# Fitting a helical minibinder to a phage virion morphogenesis protein

The site on this bacterial phage virion morphogenesis protein poses a problem of mixed chemistry. Its helices expose leucines and isoleucines, while arginines and acidic residues lie alongside them and on neighboring strands and loops. A binder, here a 68-residue minibinder, has to accommodate both kinds of surface. All structures and binding effects described here are inferred by computation, not observed in experiments.

Target sequence: MEISLKINDQDTQNLLNRLRANAADLTPTMQAIGAFYERRVRENFKAQSAPDGTPWAPLSEVTLHLGLARNKGWKKNGYLSAKGKRYLSGKRILWEHGDLEGSVHSQASRTSVSIGTGGHIPYAAIHQLGGKAGRGRKVTIPARPYLALNRGTEMDLAERDRTMVIELIRERLLDL

Starting binder: DLAAVENAISQLKFAREIVQIIYDILQEKIDSGKGTEQTKALHEEAAEIISNLDARIAALEKFKKENQ

Each candidate is compared with the reference, the best design so far. Mutations always belong to the binder.

## I22V

I22, on the binder's first helix, rests against target L15, L16 and L19. With valine, the modelled interface is essentially unchanged, and the reference stays. V22 loses L16 but keeps the other two leucines, apparently enough for a slightly smaller hydrophobic residue.

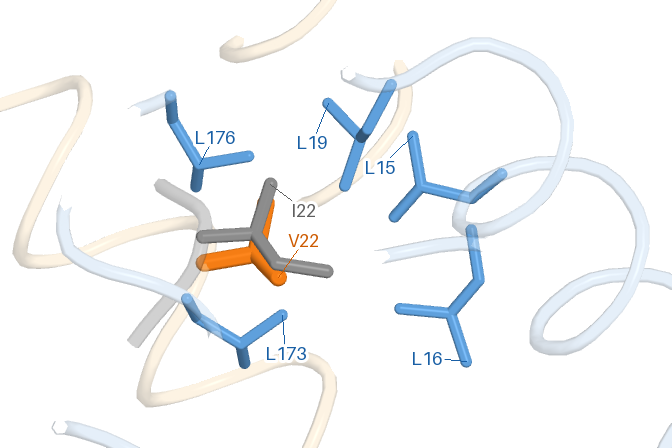
I22V beside target L15, L16 and L19, with the old side chain gray, the new one orange and target residues blue. In every panel, a dashed line is a polar contact in that particular model; the text goes by what most predictions agree on, which may be fewer bonds.

## F14Y, I21Y, I22E and L53Y

Binder F14 contacts target L5, K6, I7 and I169; I21 meets target R170 and L173; and I22 covers the three leucines. L53, on the second helix, grazes target D9 and T12.

This candidate is a far poorer predicted binder and is dropped. The model cannot place it reliably. A glutamate among leucines is a plausible cause, since burying charge is costly, but any of the tyrosines could contribute.

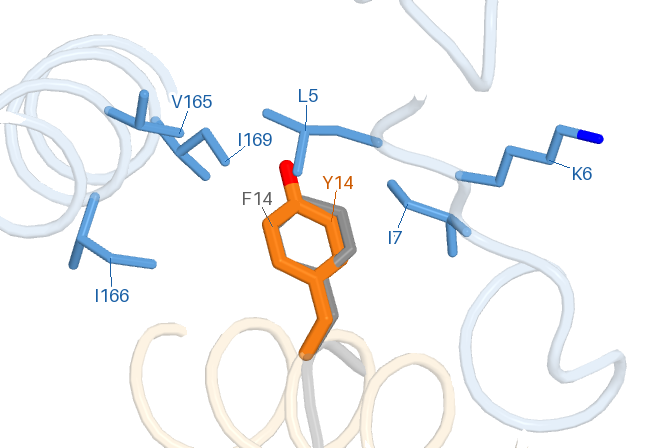
F14Y, laid onto the reference pose, near target L5, I7 and I169.

## E6D, A15Y, E45I and I49V

On the first helix, E6 sits near the like-charged target E154, and A15 touches target T12. On the second, E45 forms a salt bridge with target R18 and contacts L15, while I49 meets target D11 and L15.

The modelled interface improves, and this candidate becomes the reference. D6 makes a backbone hydrogen bond with target R151. Y15 lies against target I7 and D9 and hydrogen-bonds to N8, a partner that binder Q11 gives up. I45 only brushes its old partners, and V49 keeps D11. Relieved repulsion and the tyrosine's reach may outweigh the lost salt bridge, though no single mutation can be credited.

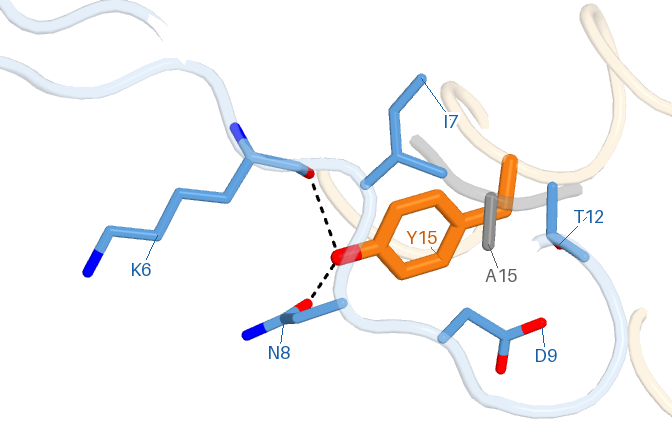
A15Y beside target I7, N8 and D9.

## I18N

Binder I18 nestles among target I7, T12 and I169. Asparagine is predicted to weaken binding greatly and is not kept. No dependable placement emerges, probably because an amide gives up water here and finds few hydrogen-bond partners in return.

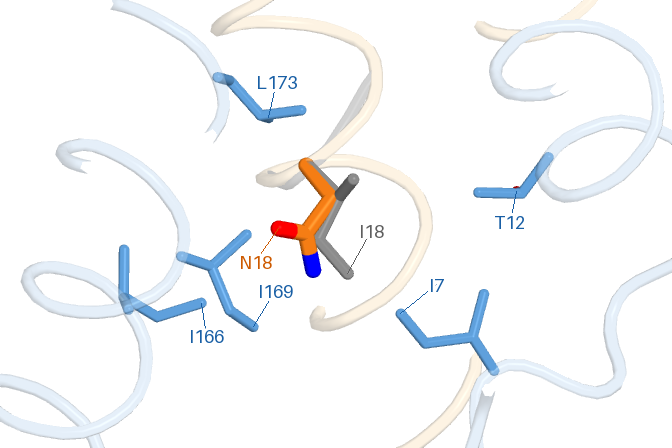
I18N, laid onto the reference pose, among target I7, T12 and I169.

## A3D

Near the binder's N-terminus, A3 skims target R151 and E154. The calculation is indifferent to aspartate, so alanine stays. D3 only grazes target R151 and G152, suggesting that a nearby opposite charge offers little without close contact.

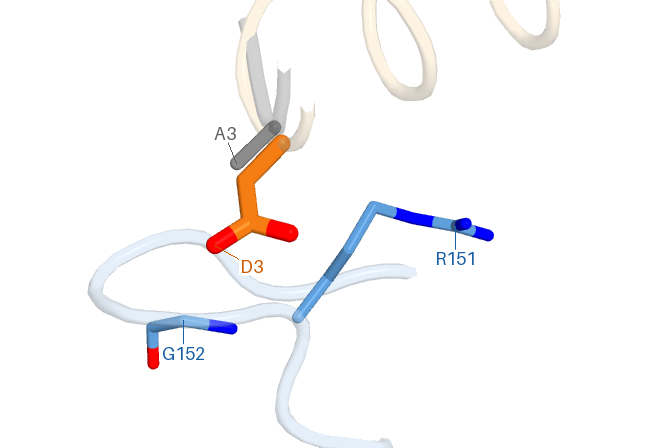
A3D near target R151 and G152.

## S10N

Binder S10 hydrogen-bonds to target D156. The asparagine candidate is superior by the score and becomes the reference. Yet N10 hardly reaches D156. Binder I22 gains contact with target L173, but the contacts do not clearly explain the improvement.

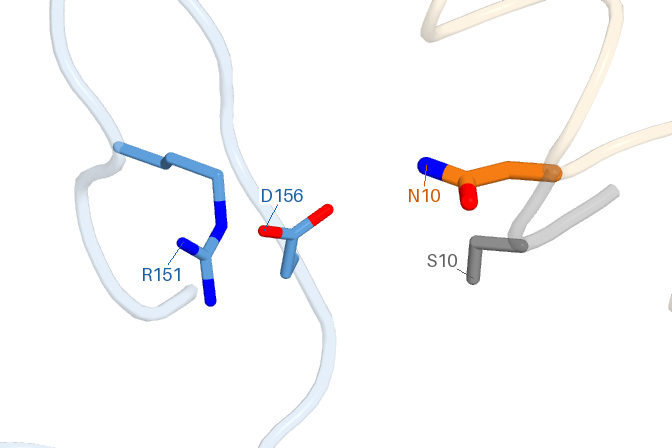
S10N near target R151 and D156.

## Q11M

Binder Q11 now hydrogen-bonds to the backbone of target K6. Methionine leaves predicted binding about the same and is not adopted. M11 has no lasting target contact, while binder Y15 picks up a bond to that backbone, possibly compensating.

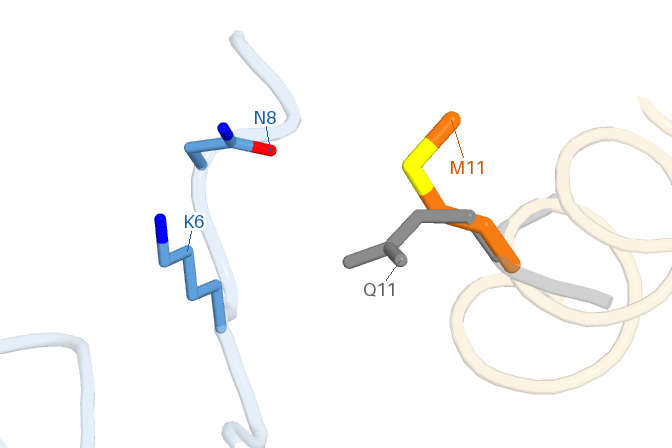
Q11M near target K6 and N8.

## Q11H

Histidine replaces the same glutamine, the partner of target K6. The candidate is level by the score, and Q11 remains. H11 also finds no steady partner, and this time no replacement bond appears, so the glutamine's bond seems dispensable.

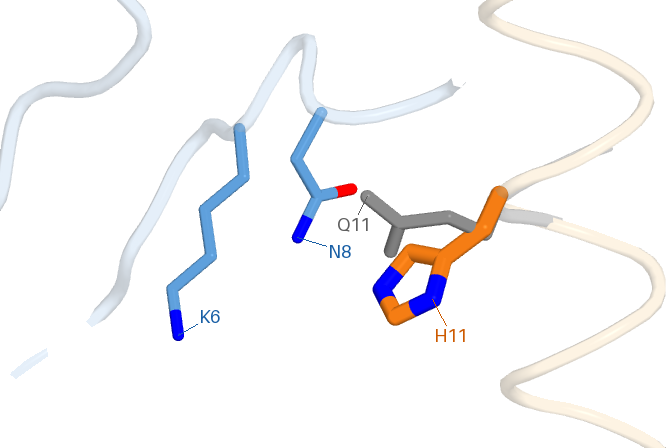
Q11H near target K6 and N8.

## N10R

Binder N10 has only glancing contact with target D156. Arginine is neither favored nor disfavored by the calculation, and the reference holds. R10 skirts target E154, M155 and D156 without forming a salt bridge. Binder N7 and Q11 lose hydrogen bonds while Y15 gains one, perhaps a roughly even trade.

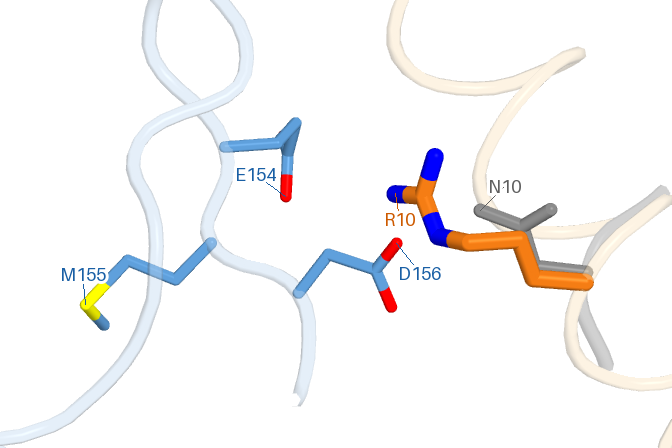
N10R near target E154, M155 and D156.

## E17K

Binder E17 forms a salt bridge with target R162 and leans on I166. With lysine the modelled interface deteriorates, so glutamate stays. K17 still touches I166, but the bridge is gone. Setting a positive charge beside arginine likely costs more than the new contacts of binder F14 and Y15 return.

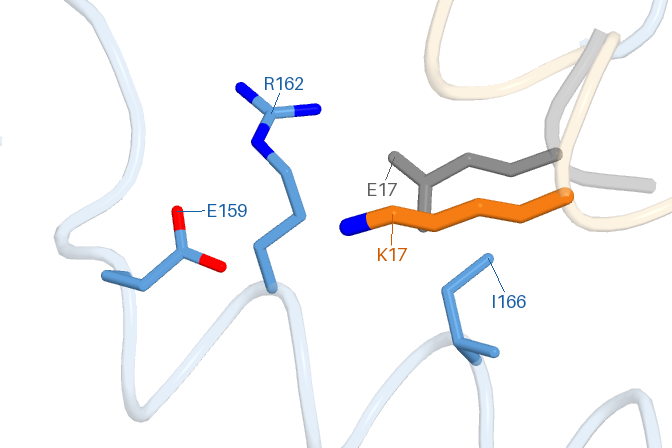
E17K near target E159, R162 and I166.

## I22H

Binder I22 now touches target L15, L16, L19 and L173. Histidine is strongly disfavored by the calculation and is discarded. The binder's position becomes uncertain. Given that valine is tolerated, this leucine cluster probably needs a compact nonpolar partner and accommodates a polar ring poorly.

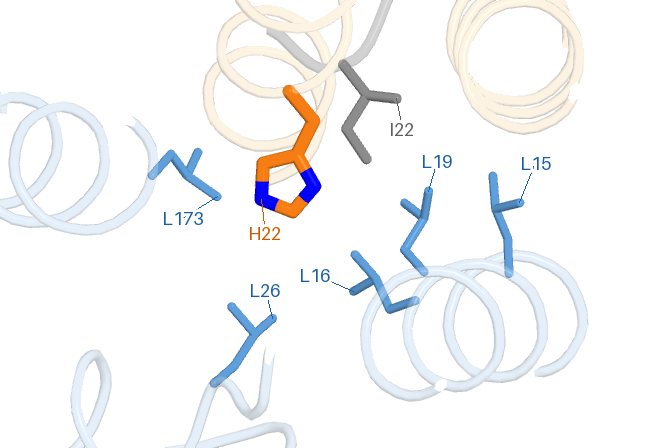
I22H among target L15, L16, L19 and L173.

## I45V

Binder I45 lightly touches target L15 and R18. Valine makes no appreciable difference to the modelled interface, and isoleucine is retained. V45 settles against L15, so either branched side chain seems to serve.

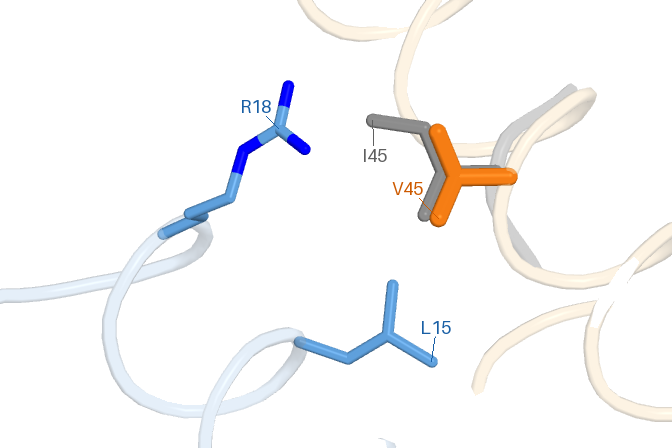
I45V beside target L15 and R18.

## I25F

Binder I25 lies against target L173 and L174. Phenylalanine gives a much poorer predicted binder and is set aside. F25 merely brushes L174, and binder Q11, F14 and L26 each lose a contact. The ring is hydrophobic, but its bulk may unseat the first helix.

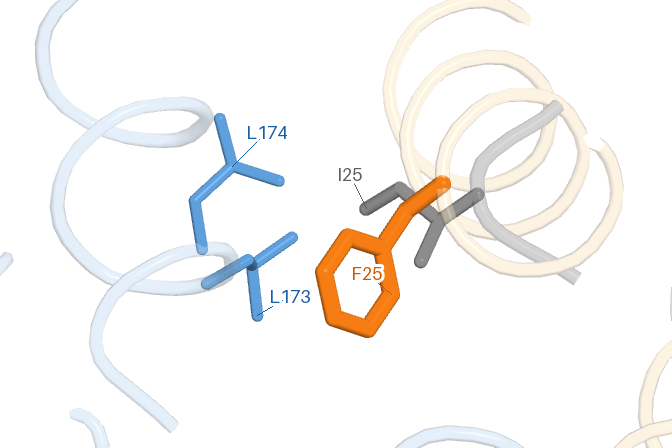
I25F beside target L173 and L174.

## N10L

Leucine replaces binder N10, at the fringe of target D156. Predicted binding holds steady, and the reference is unchanged. L10 barely reaches target R151 and D156. With amide, cationic and nonpolar side chains faring alike, this position appears to need no specific partner.

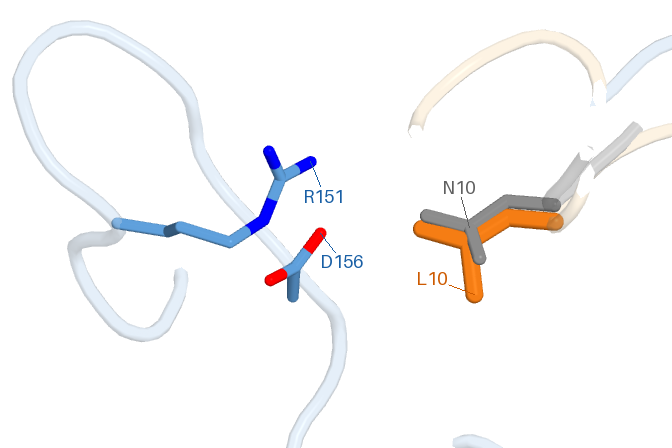
N10L near target R151 and D156.

## L42N

On the second helix, L42 contacts target R18 and L19. Asparagine is predicted to strengthen binding, and this candidate becomes the reference. N42 hydrogen-bonds to R18 while still touching L19, and binder I45 closes in on target L15 and R18. Unlike position 18, this spot offers the amide a polar partner at the edge of the leucines, which likely explains the difference.

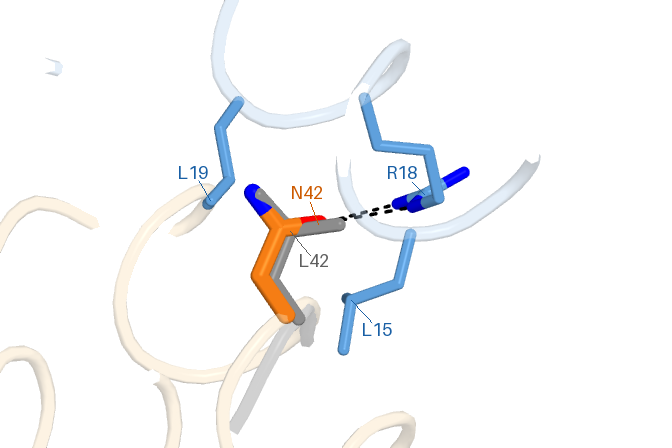
L42N beside target L15, R18 and L19.

## A3F, Q11Y, V19A and I25L

Binder A3 grazes target E154, and Q11 bonds to the target's K6 backbone. V19 rests on target T12, and I25 on target L173 and L174.

The candidate is far inferior by the score and is not carried forward. F3 meets target R151 and G152, Y11 bonds to the target's S4 backbone, A19 scarcely touches target L15, and L25 keeps both leucines. However, the binder shifts, losing the E17 salt bridge and N7's contacts with target R151 and E154. The new contacts may come at the expense of the overall fit, but individual blame cannot be assigned.

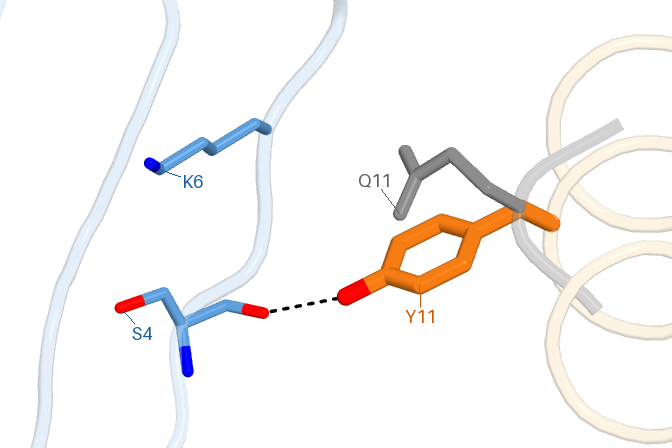
Q11Y near target S4 and K6.

## What this target wants from a binder

The best design carries E6D, S10N, A15Y, L42N, E45I and I49V. It is a far better predicted binder than the start, and its interface is modelled with confidence.

Final binder: DLAAVDNAINQLKFYREIVQIIYDILQEKIDSGKGTEQTKANHEIAAEVISNLDARIAALEKFKKENQ

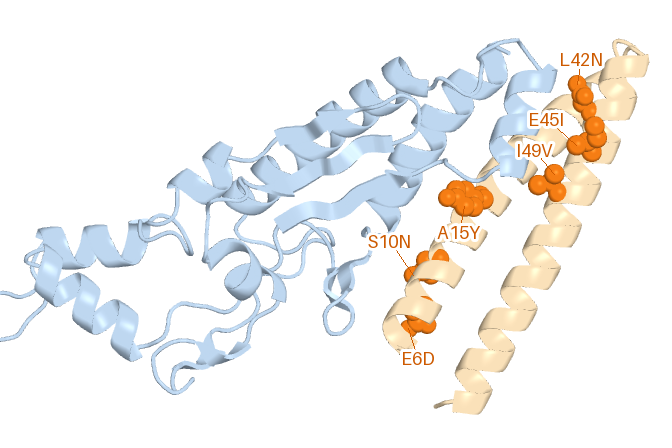
The final complex, with the target pale blue, the binder pale orange and the mutated side chains as orange spheres.

The predictions favor a hydrophobic stripe along the first helix. Binder F14, I18, I21, I22, V19, I25 and L26 cover a surface built mainly from target I7, T12, L15, L16, L19, I166, I169, L173 and L174. Positions 18, 22 and 25 appear to want aliphatic side chains, with valine acceptable at 22.

Around this stripe, the calculation favors matched polar partners: an acid at binder position 17 for target R162, and an amide at 42 for target R18. The final model also pairs binder D6 and N7 with target R151, Y15 with target N8, and R56 with target D9, although their separate contributions are untested. Binder positions 3, 10, 11 and 45 tolerate some variety.

The changes to avoid, by these predictions, are polar side chains at binder positions 18 and 22, a bulky ring at 25, and a positive charge at 17.